Scientist: The target is a bacterial GatB/YqeY domain-containing protein, with this sequence: MSISERIQQDVVAAMKQGDRERLQTLRMILSQLQLARKEAGGELAEEQEVKVLAAEKKRRRQAADGFRQGGREESALREEAEMELIDGYLPGGLDERELAALVEEGVAASGAEGIQDMGKAMSAVMALVAGRADGKEVSDLVRKRLTGG

The starting design is a 78-residue minibinder: SEIVEALEGGDLDAFVEAVKKASREQKAAGASKEDITFAFANSIDLMMEMAEDLGFTDKAVNEHIEAIGHFLEALLAQ

In silico complex, binder last:
């Protein structure tokens, strides 16, 4: 079941439960997925869905930071609650051992031999990770692997 | 349209029936489950924004949202 399908089902569940706040938050997320489908001209692959949710999460993190700098703690907490909701739809996180195994598999599959091949190594590894780990954490591990770390 | 007219008339039962009708039309036109669900959620959001001015109680609002949710579940299961 895709991320979009899970969100669609959860919107219906929120309606049935009378959960107005949850309904409004999920509606906004579904709106962004709908927009992305229109821009793509069709169905989204899971990787595209993850990118949409990750972008929404990033925007909310930036908003929360801005609200705190302006002394608006309640607004910042609301943004963070929405980030937590979004996290519930992203693929589960990987522990260090699982991530290291995927990095090794992806680097090997890419044929990358050194740092000059960072781009193709990252592309292969990110496809395996599928949004279950932070991009900076992945890039640090790929760089270590390519440079003998 | 019929959804807005029902709300402006203060008639939640007519609102629900208008939403149901629009949703059957969208499904017949080939709209995806996600697009239909989003349209329902937008109609509900509009109703909630107007609820205080139109004098709808929280109980009535919630009962009608729940009815729409059950209808949507059944419609999209077909």
């Amino acid at each position: 079941m895709s991320i979009s399908e899970r969100i669609q089902q959860d919107v219906v569940a929120a309606m049935k439960q009378g959960d107005r706040e949850r309904l409004q938050t999920l509606r906004m997320i579904l709106s962004q997925l709908q927009l992305a489908r229109k821009e793509a001209g069709g169905e989204l692959a899971e990787e595209q869905e993850v990118k949409v949710l990750a972008a929404e999460k990033k925007r909310r993190r930036q908003a929360a930071d801005g609200f705190r700098q302006g002394g608006r703690e309640e607004s910042a907490l609301r943004e963070e609650a929405e980030m937590e909701l979004i996290d519930g739809y992203l693929p589960g996180g990987l522990d260090e051992r699982e991530l290291a195994a995927l990095v090794e598999e992806g680097v090997a599959a890419s044929g990358a031999e050194g740092i000059q091949d960072m781009g193709k190594a990252m592309s292969a590894v990110m496809a395996l990770v599928a949004g279950r780990a932070d991009g900076k954490e992945v890039s640090d591990l790929v760089r270590k692997r390519l440079t003998g770390g | 349209s019929e959804i807005v007219e029902a709300l402006e008339g203060g008639d939640l039962d007519a609102f629900v029936e208008a939403v149901k009708k629009a949703s059957r039309e969208q499904k017949a036109a080939g709209a995806s489950k996600e697009d239909i669900t989003f349209a329902f959620a937008n109609s509900i959001d509009l109703m909630m924004e107007m609820a205080e001015d139109l004098g709808f109680t929280d109980k009535a609002v919630n009962e009608h949202i729940e009815a729409i949710g059950h209808f949507l579940e059944a419609l999209l299961a077909q």

Where do they meet?

Colleague: Binder helices 3 and 4 lie across a mostly helical site. There the target offers a hydrophobic patch of Val11, Val12, Met15, Leu23 and Leu30, along with positively charged Lys16, Arg20, Arg27 and Arg37. However plausible they sound, all the structures and binding effects here are computed, not measured.

Scientist: Call the best design at each point the parent. Will changing aspartate 58 to glutamine let the binder engage the target more strongly?

Colleague: No, far less strongly, by prediction. Binder Asp58, on helix 4, forms a salt bridge with target Arg20. With neutral glutamine, no reliable bound arrangement emerges, which suggests that the negative charge matters.

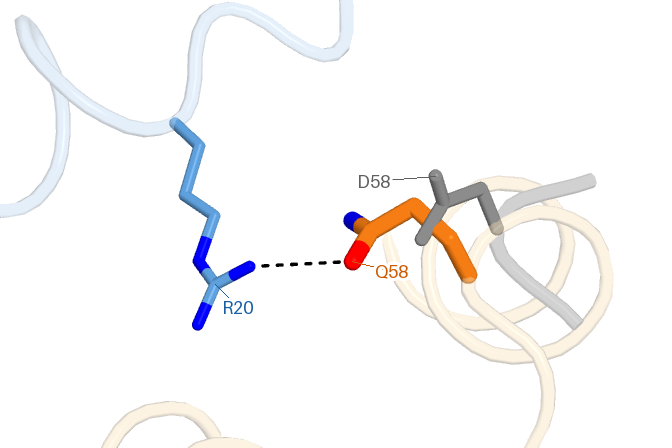
Aspartate 58 to glutamine is shown beside target Arg20, with the old side chain gray, the new one orange and the target's residues blue. Throughout, dashed lines are the polar contacts of just the one model drawn; the discussion ignores those that don't recur across predictions.

Scientist: How would methionine 48 to glutamate change the interaction?

Colleague: It is predicted to strengthen it, so this variant becomes the parent. On helix 3, methionine rests against target Arg20 and Gln24. Glutamate keeps the Arg20 contact and adds a salt bridge to it, the likely source of the gain.

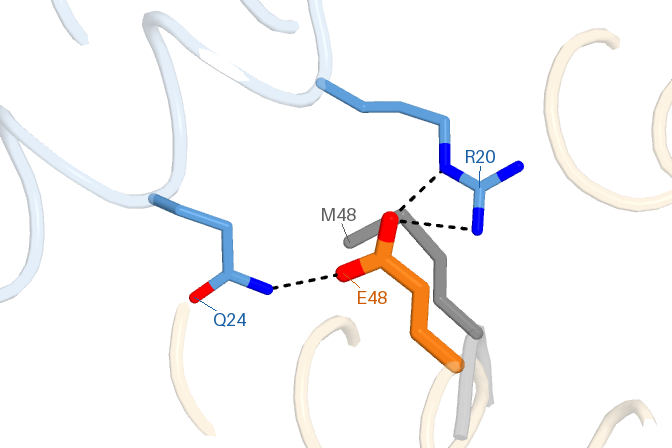
Methionine 48 to glutamate is shown with target Arg20 and Gln24.

Scientist: Would the glutamate 48 to arginine variant be a stronger or a weaker candidate?

Colleague: Far weaker, the predictions suggest. Glutamate pairs with target Arg20, whereas the arginine variant cannot be placed with confidence. Swapping an attraction for two neighboring positive charges probably explains that.

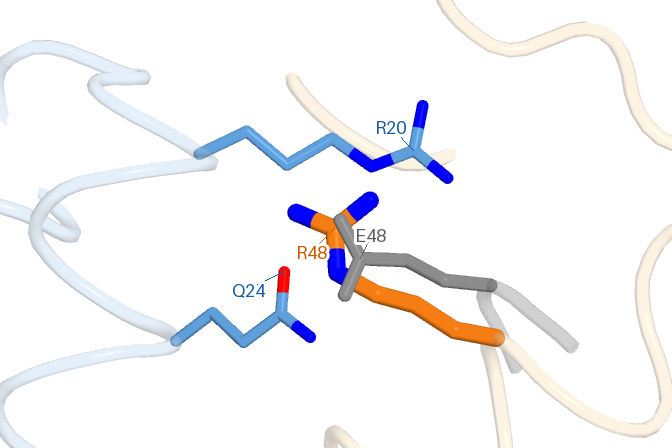
Glutamate 48 to arginine appears with target Arg20 and Gln24.

Scientist: Weaker or stronger: the binder with isoleucine 65 changed to valine?

Colleague: Neither, as modelled, so the parent stays. From helix 4, isoleucine touches target Met15 and Arg20. The shorter valine reaches only Met15, but binder Val61 now meets Arg20, perhaps compensating.

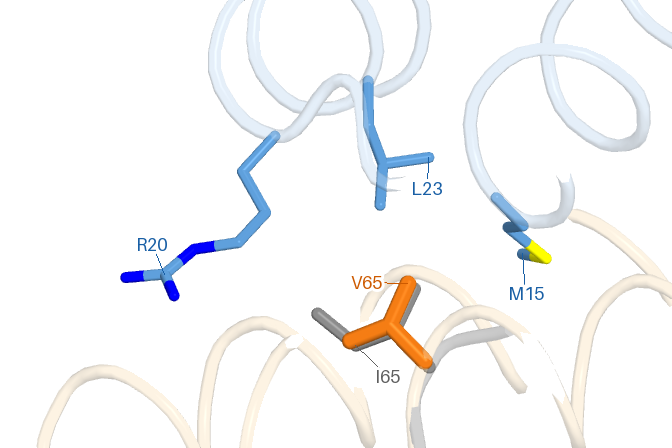
Isoleucine 65 to valine is drawn with target Met15, Arg20 and Leu23.

Scientist: Glutamate 73 to arginine: keep or toss, binding-wise?

Colleague: Toss; predicted binding worsens sharply. This helix 4 glutamate lies against target Lys16 and forms a salt bridge with it. Arginine would put like charges together, which may be why the variant has no dependable bound structure.

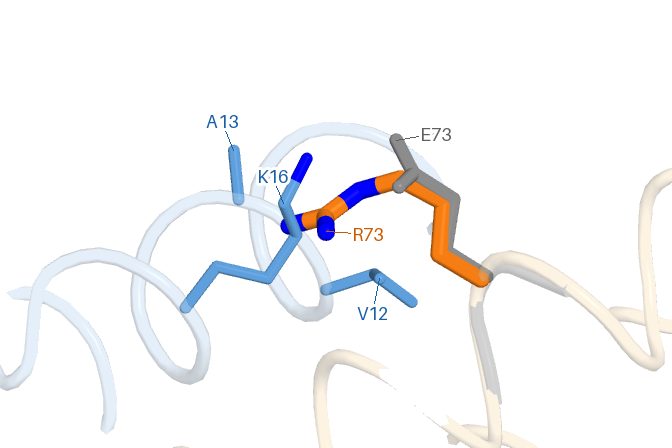
Glutamate 73 to arginine is laid onto the parent's pose beside target Val12, Ala13 and Lys16.

Scientist: Will glutamate 66 to arginine let the binder engage the target more strongly?

Colleague: Yes, more strongly in the predictions, and this becomes the parent. The helix 4 glutamate only grazes the target from Met15 to Gly18, while arginine settles against Gly18 in a loop. Its longer reach may help, though that modest contact doesn't fully explain the gain.

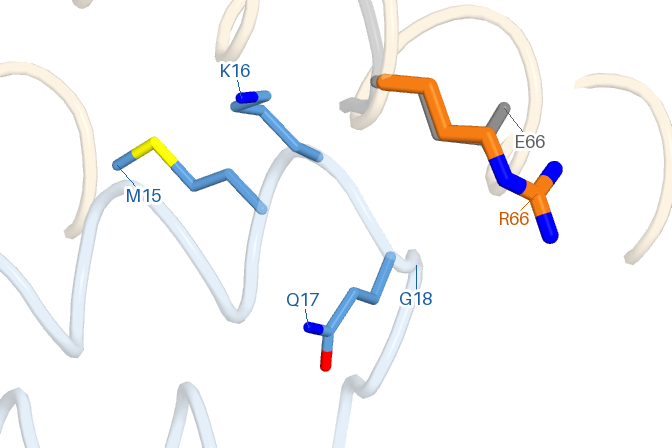
Glutamate 66 to arginine is shown with target Met15, Lys16, Gln17 and Gly18.

Scientist: How would isoleucine 44 to phenylalanine change the interaction?

Colleague: It is expected to weaken it. Isoleucine, on helix 3, nestles against target Met15 and Leu23. Phenylalanine makes no consistent target contact, although binder Phe40 picks up Met15. Both side chains are hydrophobic, so the rigid ring's shape is the likely problem.

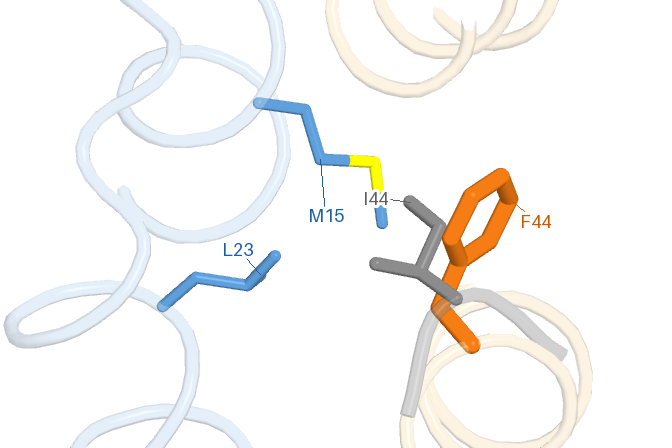
Isoleucine 44 to phenylalanine appears with target Met15 and Leu23.

Scientist: Would the isoleucine 44 to valine variant be a stronger or a weaker candidate?

Colleague: Neither; its computed binding seems equivalent, so isoleucine stays. Valine keeps target Leu23 but loses Met15, while binder Glu73 gains contact with target Val12. A smaller branched side chain apparently fits where a ring does not.

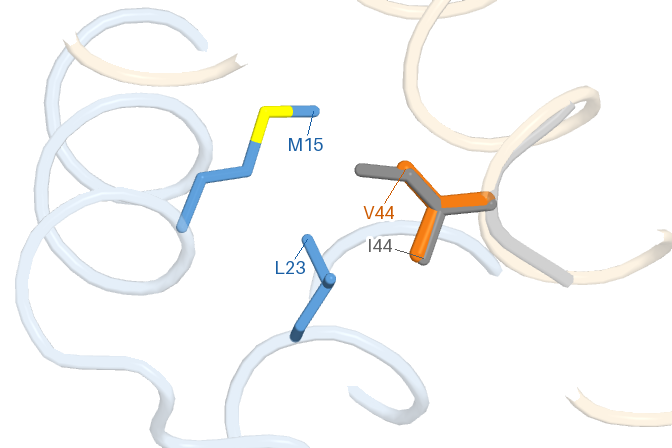
Isoleucine 44 to valine is drawn with target Met15 and Leu23.

Scientist: Weaker or stronger: the binder with phenylalanine 38 changed to leucine?

Colleague: Far stronger, by prediction, making this the new parent. On helix 3, phenylalanine contacts target Arg27, Leu30, Ser31 and Gln34. Leucine gives up Arg27 and keeps the rest, and binder Asp45 gains a hydrogen bond to target Gln24. The smaller side chain may let the helix seat better, though the contacts alone don't account for so large an effect.

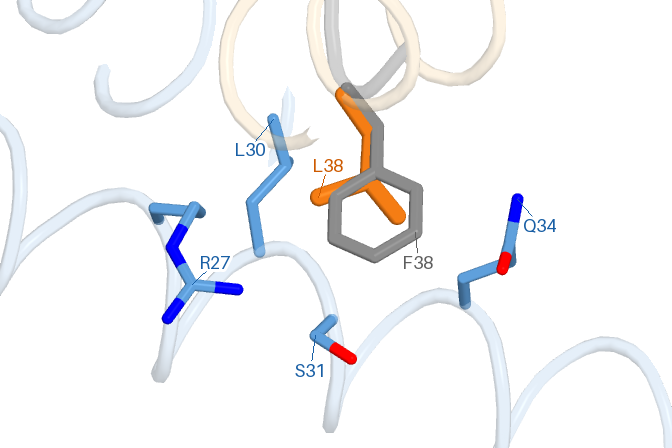
Phenylalanine 38 to leucine is shown with target Arg27, Leu30, Ser31 and Gln34.

Scientist: Aspartate 45 to alanine: keep or toss?

Colleague: Either. Predicted binding is about the same, so the parent stands. This helix 3 aspartate has a hydrogen bond to target Gln24 and a salt bridge to target Arg27, while alanine simply touches Arg27. Those polar bonds may barely repay the cost of stripping water from the groups involved.

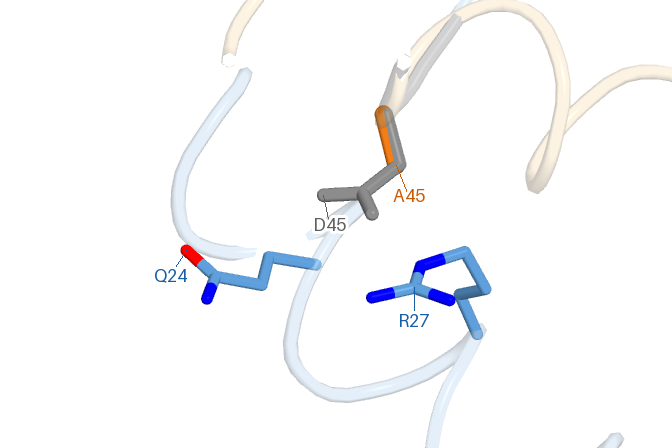
Aspartate 45 to alanine appears with target Gln24 and Arg27.

Scientist: Will glycine 69 to tryptophan let the binder engage the target more strongly?

Colleague: No, much less strongly, as modelled. The helix 4 glycine scarcely brushes target Val12, Met15 and Lys16. Tryptophan leans on Lys16 and some contacts appear elsewhere, but binder Ile44 loses target Met15 and Leu23, and binder Asp58 loses its bridge to target Arg20. The added bulk probably wedges the binder out of position.

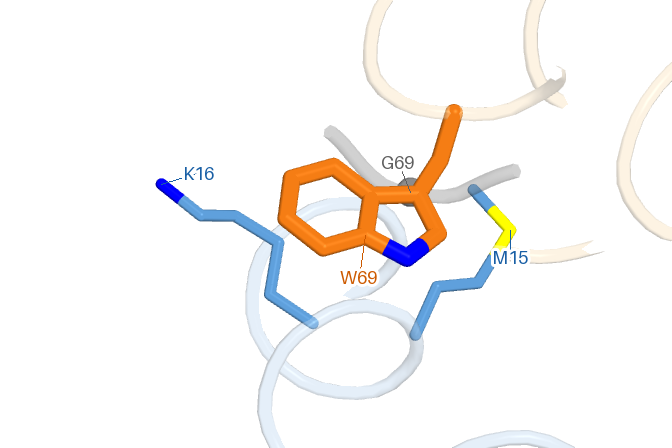
Glycine 69 to tryptophan is drawn with target Met15 and Lys16.

Scientist: How would asparagine 62 to tyrosine change the interaction?

Colleague: It likely wouldn't, according to the predictions, so asparagine stays. From helix 4, it only skims target Gly18 and Arg20, whereas tyrosine rests on Gly18. Binder Arg66 gains a hydrogen bond to the backbone of target Lys16, but binder Glu48 loses its packing against Arg20, perhaps an even trade.

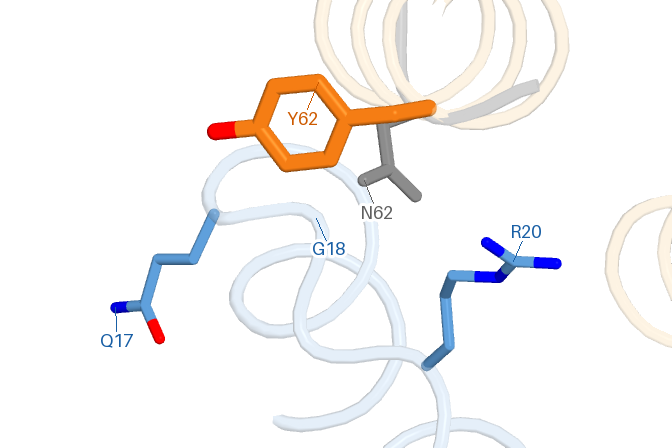
Asparagine 62 to tyrosine is shown with target Gln17, Gly18 and Arg20.

Scientist: Would the threonine 37 to phenylalanine variant be a stronger or a weaker candidate?

Colleague: Far weaker, it seems from the predictions. This helix 3 threonine hydrogen-bonds to target Gln8 and fits against Gln8, Val11 and Leu30. Phenylalanine loses the bond and exchanges Leu30 for target Val12, while binder Glu34 and Asp35 rearrange their contacts. Both the extra bulk and the missing hydroxyl could contribute.

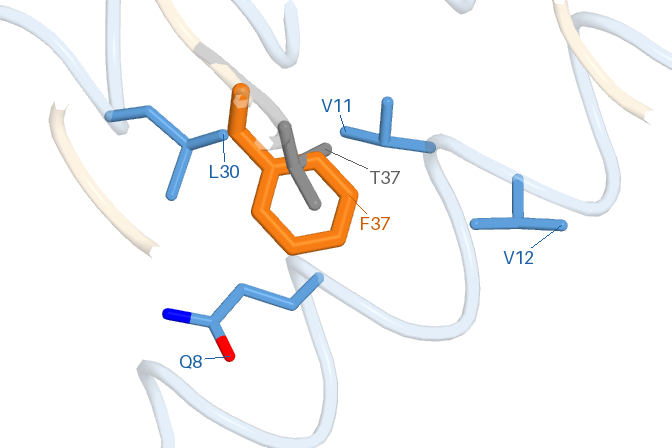
Threonine 37 to phenylalanine appears with target Gln8, Val11, Val12 and Leu30.

Scientist: Weaker or stronger: the binder with leucine 72 changed to lysine?

Colleague: Much weaker, as computed. Leucine, on helix 4, covers target Val12 and Met15, and the lysine variant yields no trustworthy placement. Burying a charge against that greasy surface is probably too costly.

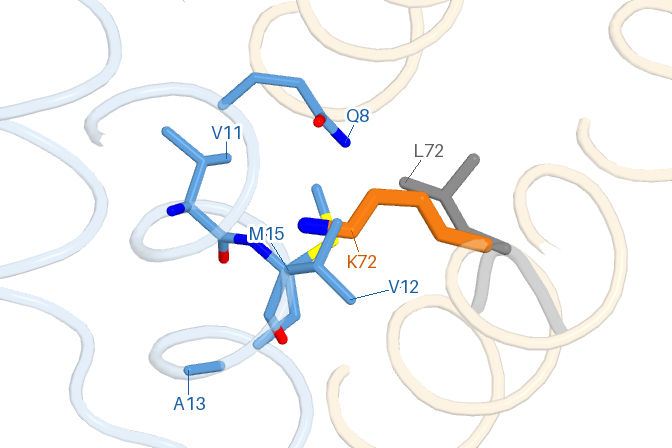
Leucine 72 to lysine is laid onto the parent's pose beside target Gln8, Val11, Val12, Ala13 and Met15.

Scientist: Asparagine 62 to glutamate: keep or toss?

Colleague: Either. Expected binding hardly moves, and the parent stays. Glutamate lies against target Arg20, which asparagine only skims, and binder Val61 joins it there. The salt bridge to target Arg37 also passes from binder Asp35 to binder Glu34. Taken with the tyrosine variant, this suggests that position 62 is tolerant.

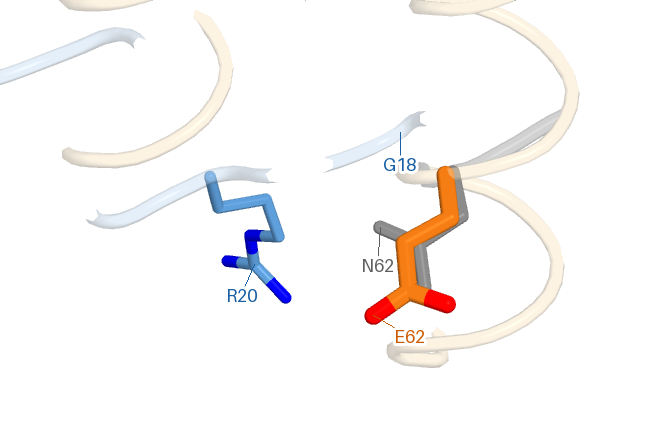
Asparagine 62 to glutamate is drawn with target Gly18 and Arg20.

Scientist: Will aspartate 45 to glutamate let the binder engage the target more strongly?

Colleague: No, about as strongly, by prediction, so aspartate remains. Glutamate still touches target Arg27 but, despite its charge, loses the salt bridge, along with the hydrogen bond to target Gln24. As with alanine, those bonds appear dispensable.

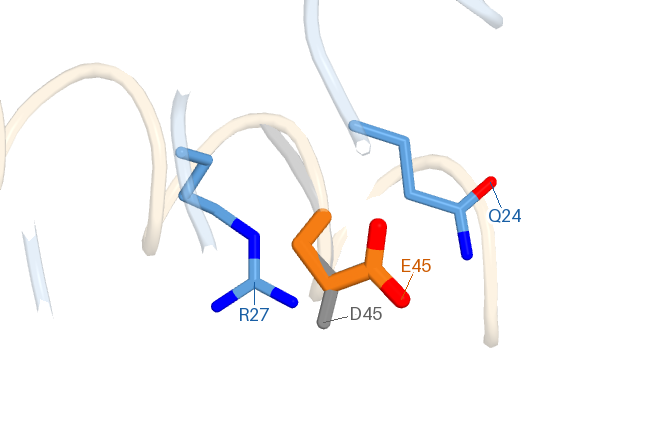
Aspartate 45 to glutamate is shown with target Gln24 and Arg27.

Scientist: How would isoleucine 65 to methionine change the interaction?

Colleague: It likely wouldn't change the predicted strength, so isoleucine stays. Methionine keeps target Met15 and Arg20 and also reaches target Gly18 and Leu23, while binder Val61 meets Arg20. The cost of ordering a flexible side chain may offset the wider contact.

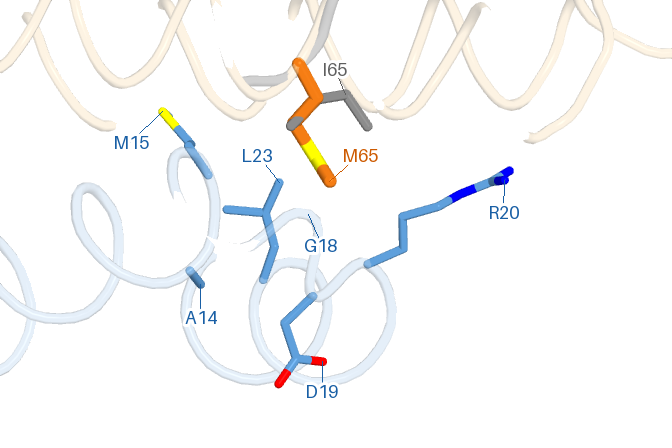
Isoleucine 65 to methionine appears with target Ala14, Met15, Gly18, Asp19, Arg20 and Leu23.

Scientist: Would the isoleucine 65 to tyrosine variant be a stronger or a weaker candidate?

Colleague: Weaker, as modelled. Tyrosine touches target Gly18 and Arg20 but leaves Met15, which isoleucine, valine and methionine all retain. Binder Phe40 and Asn62 gain contacts, but binder Ile44 loses target Leu23, binder Arg66 loses target Lys16, and binder Asp45 loses its hydrogen bond to target Gln24. The ring seems to disturb the surrounding fit.

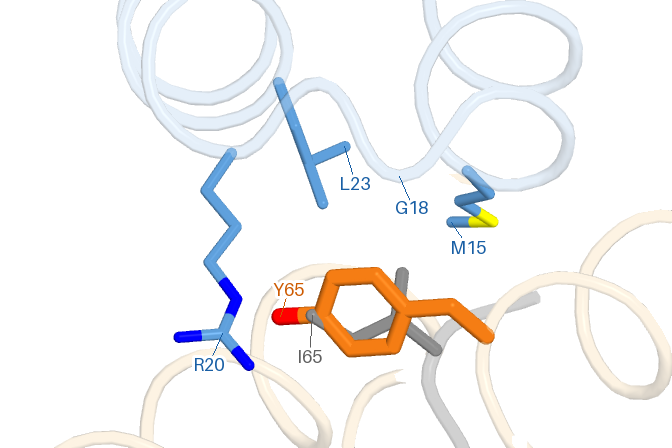
Isoleucine 65 to tyrosine is drawn with target Met15, Gly18, Arg20 and Leu23.

Scientist: Weaker or stronger: the binder with aspartate 35 changed to lysine?

Colleague: Neither, in the predictions, so the parent stands. The helix 3 aspartate hydrogen-bonds to target Gln34 and forms a salt bridge with target Arg37; lysine merely grazes Gln34. Binder Asp45 also loses its bond to target Gln24, and binder Leu72 its contact with target Val12. The contacts don't explain why these losses cost so little.

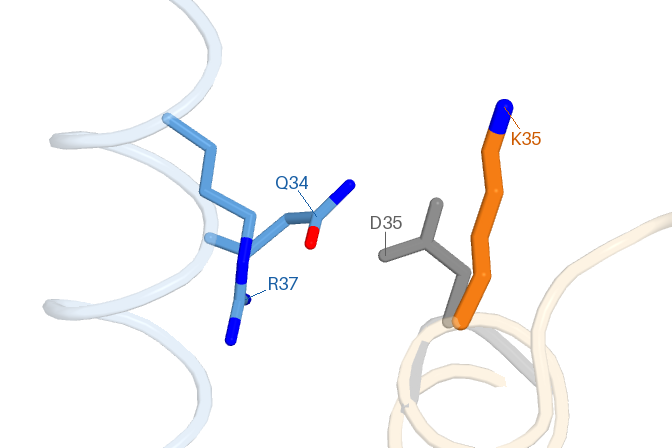
Aspartate 35 to lysine is shown with target Gln34 and Arg37.

Scientist: Which design comes out best overall?

Colleague: The one combining methionine 48 to glutamate, glutamate 66 to arginine and phenylalanine 38 to leucine. Its sequence is: SEIVEALEGGDLDAFVEAVKKASREQKAAGASKEDITLAFANSIDLMEEMAEDLGFTDKAVNEHIRAIGHFLEALLAQ

It is predicted to bind far better than the start, with a confidently modelled interface. In this complex, binder Glu48 also hydrogen-bonds to target Gln24, and binder Arg66 lies against target Lys16 and Gln17.

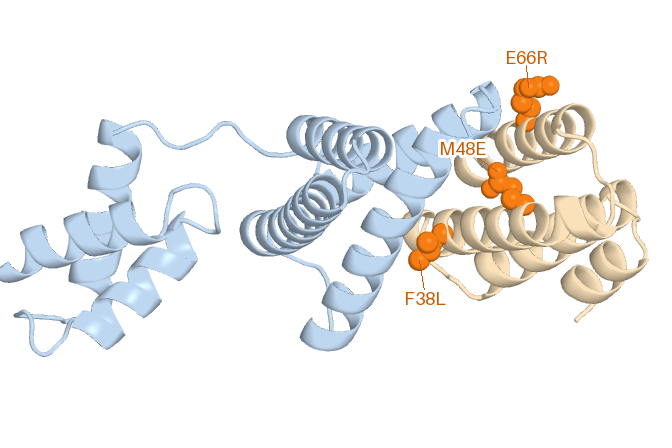
The whole final complex is shown with the target pale blue, the binder pale orange and the side chains that differ from the start as orange spheres.

Scientist: So what does this target want from a binder?

Colleague: The predictions favor acidic partners for particular positive charges: binder Glu48 and Asp58 for target Arg20, and binder Glu73 for target Lys16. Not every salt bridge counts equally, since binder positions 35 and 45 can give theirs up, and position 66 does better with arginine than glutamate. Position 62 is permissive too.

Against the hydrophobic patch, they favor aliphatic side chains on the binder: leucine at 38 and 72, isoleucine or valine at 44, and isoleucine, valine or methionine at 65. They also favor keeping binder Thr37, small and hydrogen-bonded to target Gln8, and leaving room at binder Gly69.

They argue against arginine at 48 or 73, removing the charge at 58, putting lysine at 72, and bulky aromatic rings at 37, 38, 44, 65 or 69.